# Binding a strand edge and a helix on the p47 SEP domain

An exposed β-strand offers backbone hydrogen bonds, but only to a partner that lines up with it. On the SEP domain of human NSFL1 cofactor p47, such an edge lies beside hydrophobic side chains and a helix bearing charged ones. How does one small protein pair with the strand and cover the nonpolar surface while leaving those charges satisfied?

Our target sequence: DVHVVLKLWKSGFSLDNGELRSYQDPSNAQFLESIRRGEVPAELRRLAHGGQVNLDMEDHRDEDFV

Our starting design, an 86-residue minibinder: SDEEEEAEAERVLRALKRRGGAAFRAAIAIVAIYAIISSKSLRRRMRRNGLYVRVKPEDKRRIKRDYKKIKEELGDEVEAEAAAEQ

Every structure and binding effect here is predicted by computation, and none is measured at the bench. The binder lays its single strand along the target's edge, with helices covering the neighboring surface. Each variant is compared with the parent sequence, meaning the best design so far.

## The paired strand and the third helix

We begin with Arg45Thr/Leu51His. Binder Arg45, in the third helix, only grazes target Arg37 and Gly38, while Leu51, on the strand, rests against target Val40, Val53 and Leu55. The pair is predicted to weaken binding. His51 hydrogen-bonds to the backbone of target Val53 but loses Leu55, and binder Asn49 and Gly50 lose their hydrogen bonds to the target backbone. A polar ring probably suits this hydrophobic patch poorly, though Thr45, which makes no lasting contact, may contribute.

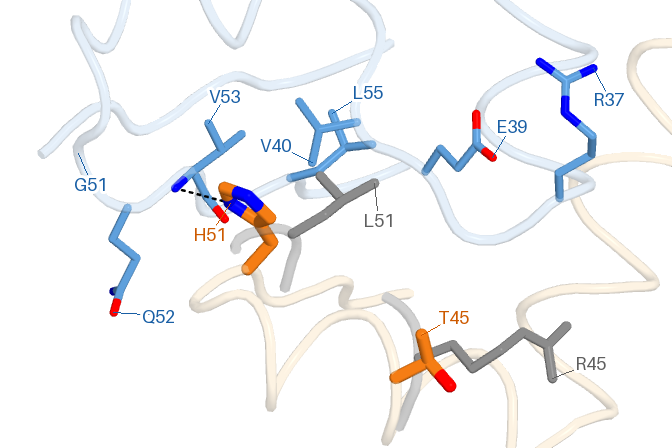
Leu51His and Arg45Thr, with old side chains in gray, new ones in orange, and target residues including Arg37, Val40, Val53 and Leu55 in blue. These views use one predicted model apiece and draw its polar contacts as dashes; the discussion ignores those that don't recur across predictions.

In Met46Gln/Tyr52Trp, we replace a methionine lying against target Gly38 and a tyrosine lying across target Gln52 and Asn54. Predicted affinity is about the same, so the parent sequence stays. Gln46 adds a hydrogen bond to the backbone of target Ile35, and Trp52 preserves the tyrosine's contacts, suggesting that either aromatic ring can serve.

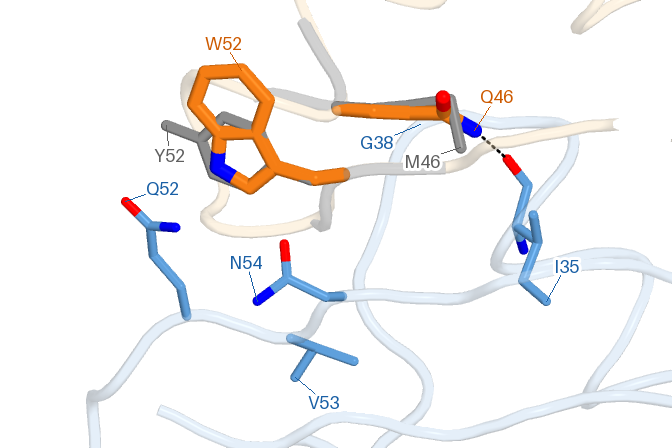
Tyr52Trp and Met46Gln beside target Ile35, Gly38, Gln52 and Asn54.

## The helical face and its surroundings

Leu13Thr/Ile30Val trims two binder side chains: Leu13, in the first helix, touches target Arg36, and Ile30, in the second, touches target Arg61. This variant is predicted to strengthen binding and becomes the parent sequence. Thr13 only brushes target Glu33 and Arg36, while Val30 still meets Arg61. Less hydrophobic bulk beside charged residues may help, but we cannot credit either substitution alone.

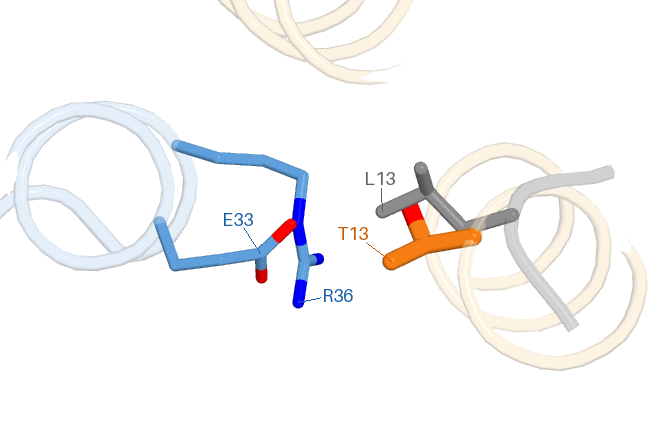
Leu13Thr near target Glu33 and Arg36.

Asp76Gly alters a residue in the binder's fifth helix that has no stable contact with the target. The variant scores level with the parent sequence and is set aside. Glycine makes no contact either.

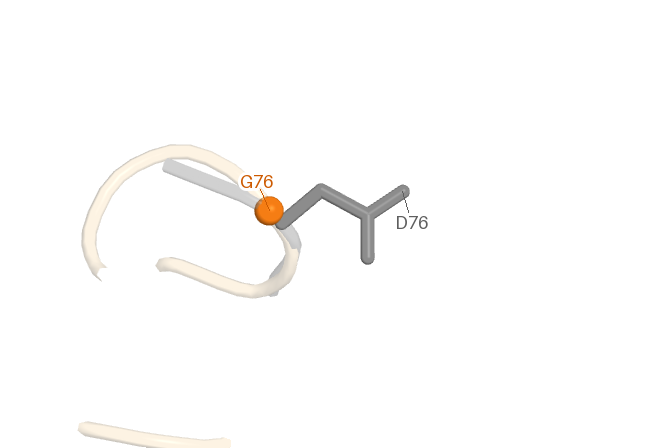
Asp76Gly, with no target residue near enough to draw.

Back on the second helix, Arg25Trp replaces an arginine that leans on target Tyr23 and Gln24. Predicted affinity is lower. The tryptophan keeps target Tyr23 and trades Gln24 for Ala29. Perhaps a broad, rigid ring fits this partly polar surface less easily than a flexible chain.

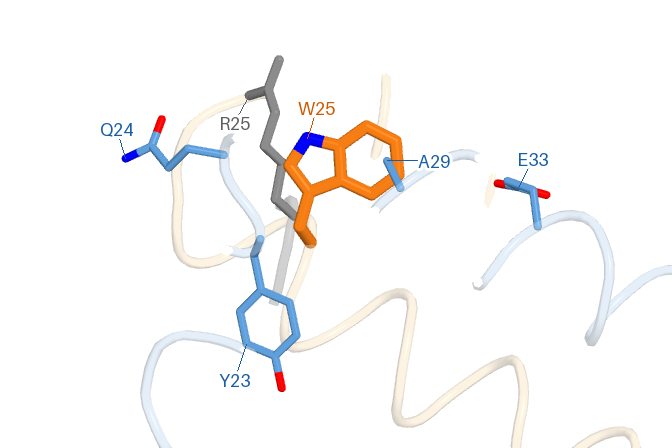
Arg25Trp with target Tyr23, Gln24, Ala29 and Glu33.

Now consider Lys17His/Ala32Trp. Binder Lys17 sits near the like charge of target Arg37, and binder Ala32 lies against target Arg36. Together the substitutions are predicted to impair binding. His17 has no steady partner, while Trp32 keeps Arg36 and adds packing and a hydrogen bond with target Leu32. Those gains do not explain the result, though tryptophan may crowd a space suited to alanine.

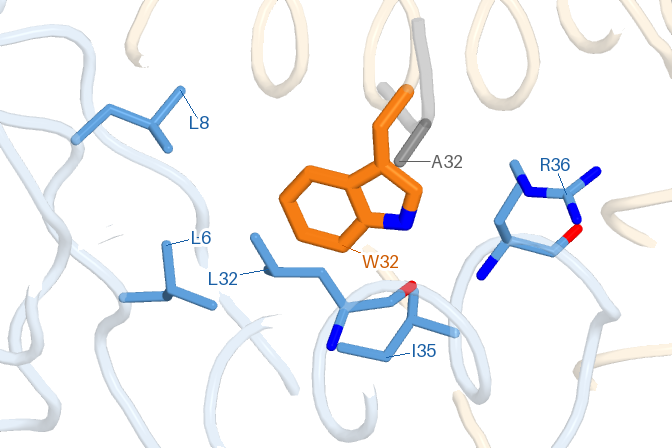
Ala32Trp among target Leu6, Leu8, Leu32, Ile35 and Arg36.

## The side chains of the strand

Arg25Leu/Tyr52Arg changes the arginine beside target Tyr23 and Gln24, along with the tyrosine that covers target Asn54 and hydrogen-bonds to Gln52. It scores below the parent sequence. Leu25 retains both neighbors; Arg52 keeps the backbone pairing but loses the Asn54 contact and the Gln52 bond. Losing a flat ring across the strand is a plausible cause, though it is not tested alone.

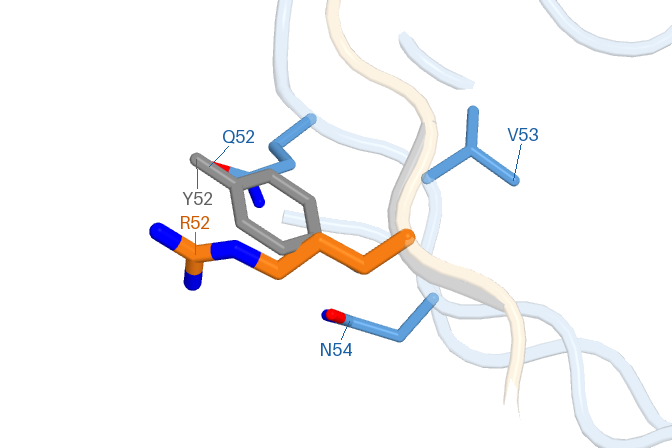
Tyr52Arg opposite target Gln52, Val53 and Asn54.

With Val31Glu/Leu51Phe, we change a valine that skims target Arg36 and the leucine seated on target Val40, Val53 and Leu55. The combination is predicted to weaken binding. Glu31 settles against Arg36, and Phe51 additionally reaches target Gly38, Glu39 and Pro41. However, binder Asn49 loses its bond to Gly38, and binder Val30 leaves target Arg61. The larger ring may gain its contacts by displacing its neighbors.

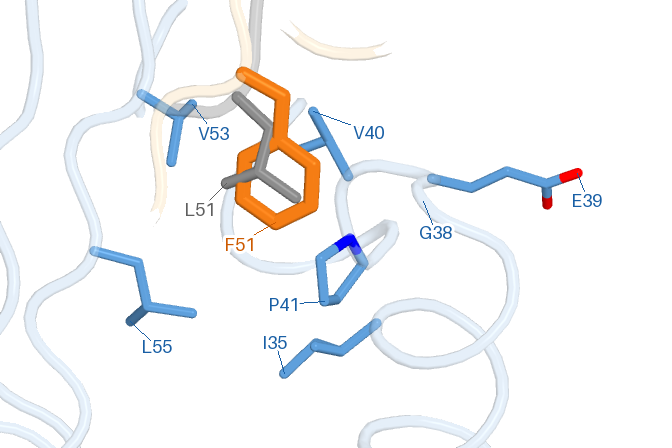
Leu51Phe amid target Gly38, Glu39, Val40, Pro41, Val53 and Leu55.

## Around the rim and target Tyr23

Glu58Lys reverses a charge in the binder's fourth helix, at a position with no regular target partner. Predicted affinity hardly moves, and the parent sequence stands. Lys58 also stays clear of the target, which probably explains the indifference.

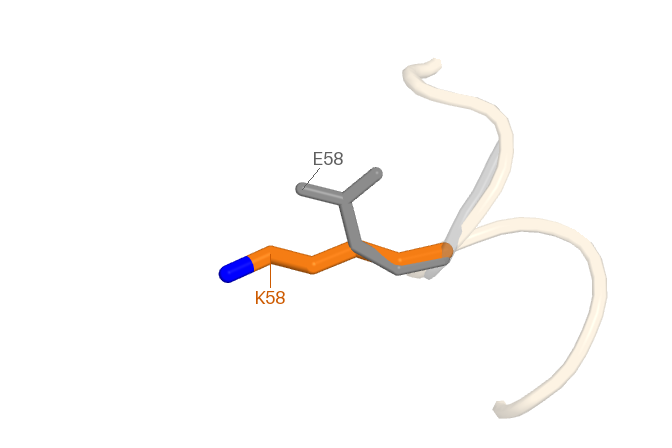
Glu58Lys, with no target residue within drawing range.

Phe24Ala removes a ring from the second helix that likewise makes no persistent target contact. This substitution is predicted to improve binding, and we carry it forward. Ala24 makes no contact either, so direct interactions offer no explanation. Possibly the helix settles differently without the ring.

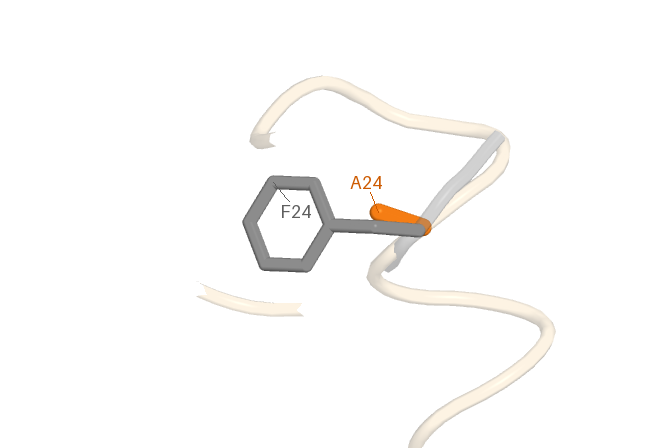
Phe24Ala, with no target residue close enough to appear.

In this parent sequence, binder Arg25 hydrogen-bonds to the backbone of target Tyr23 and touches Tyr23, Pro26 and Ala29. Arg25Gly/Val55Ile removes that side chain and enlarges a loop valine that grazes target Met57. The variant scores about the same and is not kept. Gly25 only brushes Tyr23, and Ile55 still grazes Met57. Either the arginine is dispensable or the isoleucine compensates.

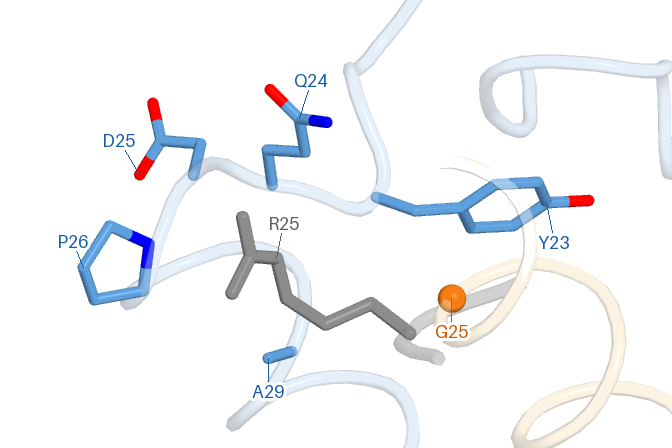
Arg25Gly beside target Tyr23, Pro26 and Ala29.

Arg25Trp returns, now alongside Ala24, replacing the same contacts with target Tyr23, Pro26 and Ala29. Again predicted affinity is lower. Trp25 meets target Tyr23, Ala29 and Glu33 without the hydrogen bond. Binder Ile36 and Leu42 lose their contacts too, but that also happens in the glycine variant, so the ring itself seems the likelier problem.

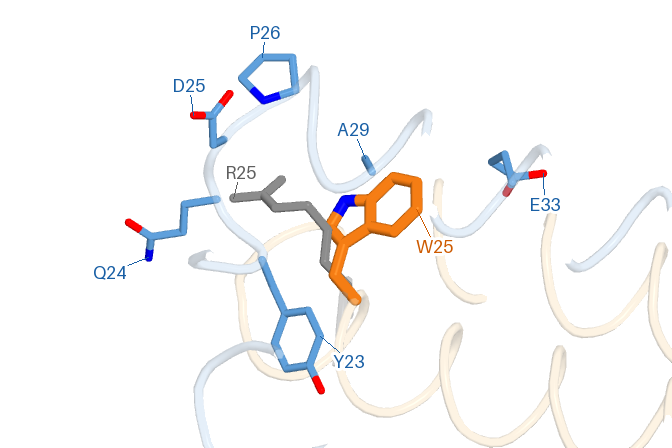
Arg25Trp against target Tyr23, Pro26, Ala29 and Glu33.

What about Arg25Gly alone, removing the side chain that spans target Tyr23, Pro26 and Ala29? Predicted binding is essentially unchanged, and arginine stays. Gly25 scarcely reaches Tyr23, while binder Ala29 picks up target Leu8. Apparently no compensation from Ile55 is needed, and this position tolerates an empty space better than a tryptophan.

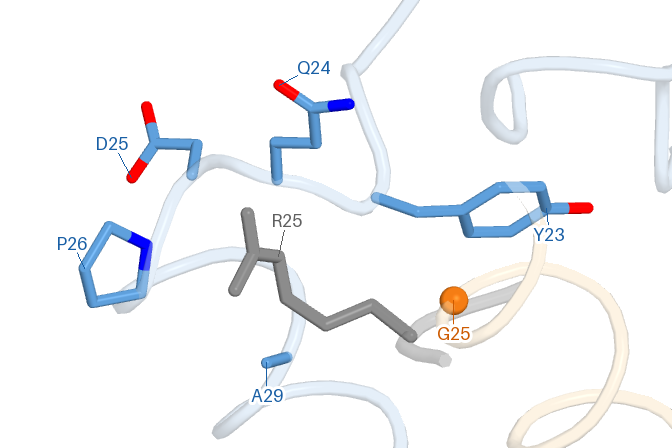
Arg25Gly with target Tyr23, Gln24, Asp25, Pro26 and Ala29.

Glu10Asp shortens an acid in the first helix that, in this parent sequence, only just reaches target Arg36. The two designs score alike, so we keep glutamate. Asp10 does form a salt bridge with Arg36, but exposed ion pairs often gain little over interacting with water, which may apply here.

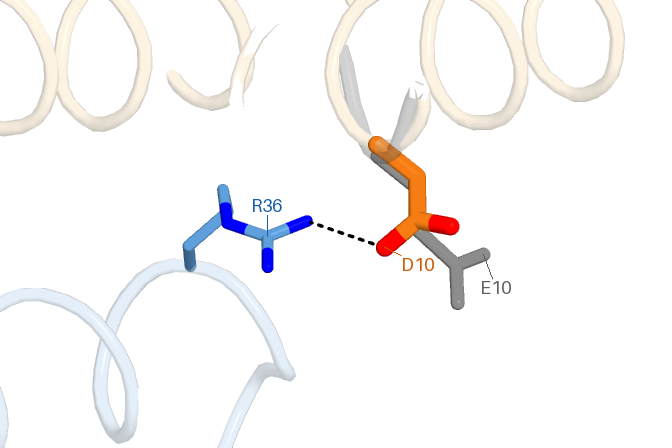
Glu10Asp next to target Arg36.

Ala26Gln/Lys60Ala changes an alanine resting on target Tyr23 and a fourth-helix lysine with no steady target contact. Predicted affinity is similar, and neither substitution is retained. Gln26 keeps Tyr23 and hydrogen-bonds to the backbone of target Lys10, while Ala60 stays out of contact. The new bond may merely repay the cost of ordering glutamine.

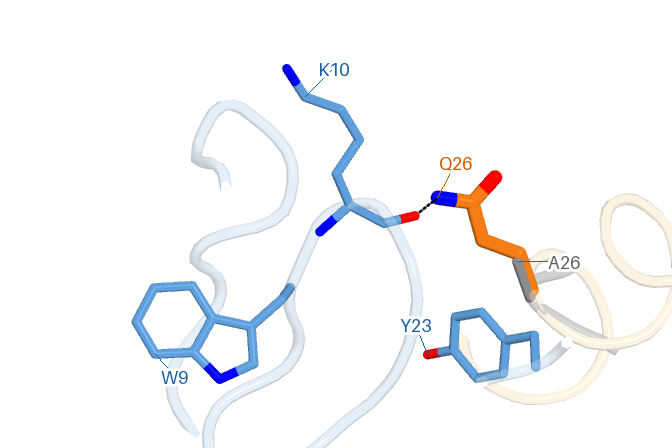
Ala26Gln near target Trp9, Lys10 and Tyr23.

## The ends of the strand and the flanking helices

Just past the binder's strand, Lys56Ser shortens a loop residue that lightly touches target Met57 and Glu58. It scores on a par with the parent sequence, which stays. Serine loses those glancing contacts, suggesting that they contribute little.

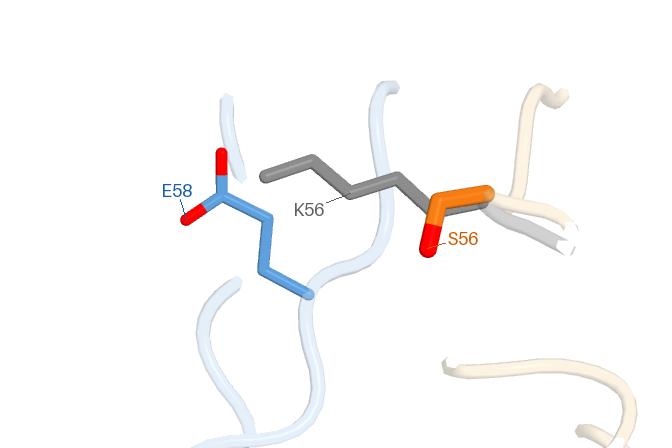
Lys56Ser beside target Glu58.

Next is Val53Tyr/Arg62Trp. Binder Val53 nestles against target Leu55 and Met57, while binder Arg62 holds target Asp59 through a salt bridge and a hydrogen bond to its backbone. Predicted affinity is far lower. Tyr53 keeps the valine's partners, but Trp62 loses both polar interactions and only skims target Asp59 and Arg61. The lost charge pair, crowding by tyrosine, or both could be responsible.

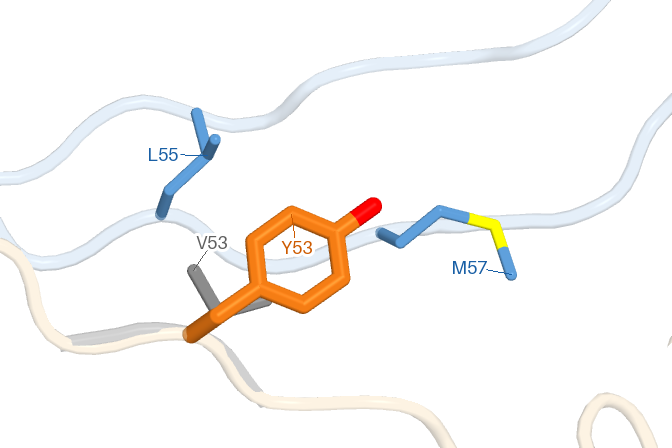
Val53Tyr against target Leu55 and Met57.

Arg25Phe/Gly50Ile replaces the arginine bonded to target Tyr23 and a loop glycine whose backbone pairs with target Val53. This variant is predicted to impair binding. Phe25 touches target Tyr23 and Ala29 without the hydrogen bond; Ile50 keeps the pairing and adds target Gly51 and Gln52. The ring echoes the tryptophan results, though a branched residue could also strain the turn into the strand.

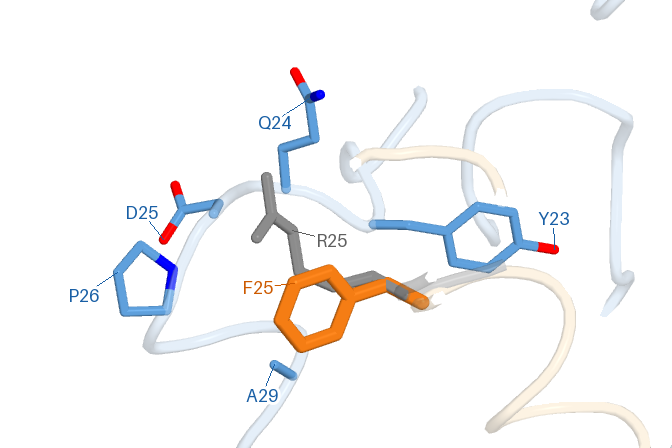
Arg25Phe with target Tyr23, Pro26 and Ala29.

In the third helix, Leu42Glu puts an acid where leucine lies along target Arg36. The variant scores below the parent sequence. Glu42 shifts to target Arg37 and hydrogen-bonds to the backbone of Gly38, while binder Val53 loses target Met57. Arginine has a nonpolar stem as well as a charged tip, and covering that stem may matter more here than offering an opposite charge.

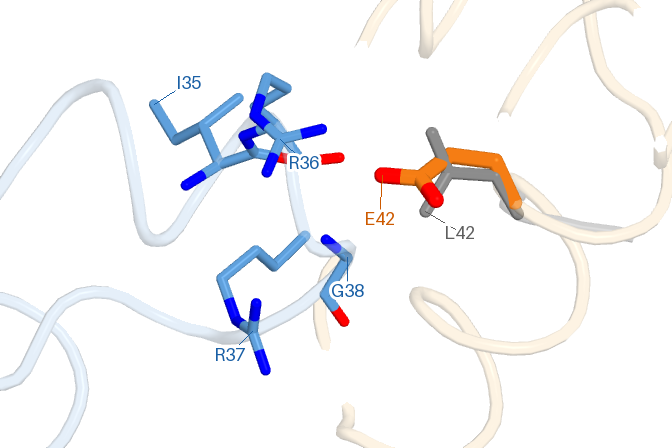
Leu42Glu beside target Ile35, Arg36, Arg37 and Gly38.

## The interface as a whole

The best design carries Leu13Thr/Phe24Ala/Ile30Val. Its predicted affinity is far higher than that of the starting design, and its interface is modelled with confidence.

Its sequence: SDEEEEAEAERVTRALKRRGGAAARAAIAVVAIYAIISSKSLRRRMRRNGLYVRVKPEDKRRIKRDYKKIKEELGDEVEAEAAAEQ

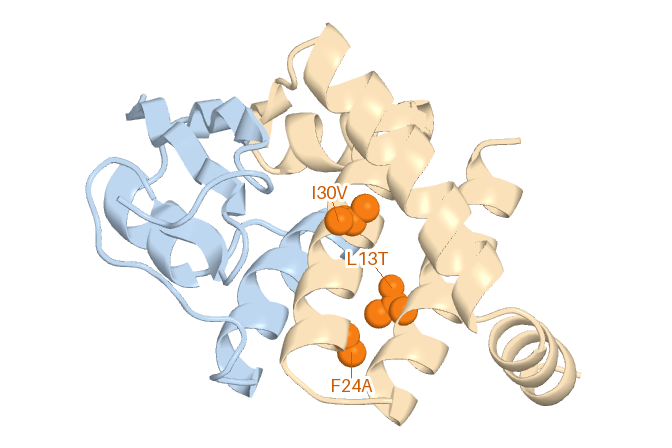
The final complex, with the target pale blue, the binder pale orange, and side chains that differ from the start as orange spheres.

So what does this target want? The predictions favor a binder whose Gly50, Tyr52 and Arg54 pair with the backbone of target Val53, Leu55 and Met57. Along that strand, they favor modest aliphatic side chains at binder positions 51 and 53 and an aromatic ring at 52, with Arg62 nearby to meet target Asp59. These side-chain preferences come from paired substitutions, so each remains tentative.

On the binder's helices, the predictions favor leucine over glutamate at 42, against target Arg36, and alanine over phenylalanine at 24. They also favor the smaller Thr13 and Val30 taken together, and possibly a small residue at 32. Position 25 accepts arginine or glycine.

They argue against tryptophan at 25 and, less certainly, against rings at 32, 51, 53 and 62. Above all, avoid adding bulk simply to gain contacts: the predictions favor keeping the strand pairing intact and the hydrophobic side chains around it compact.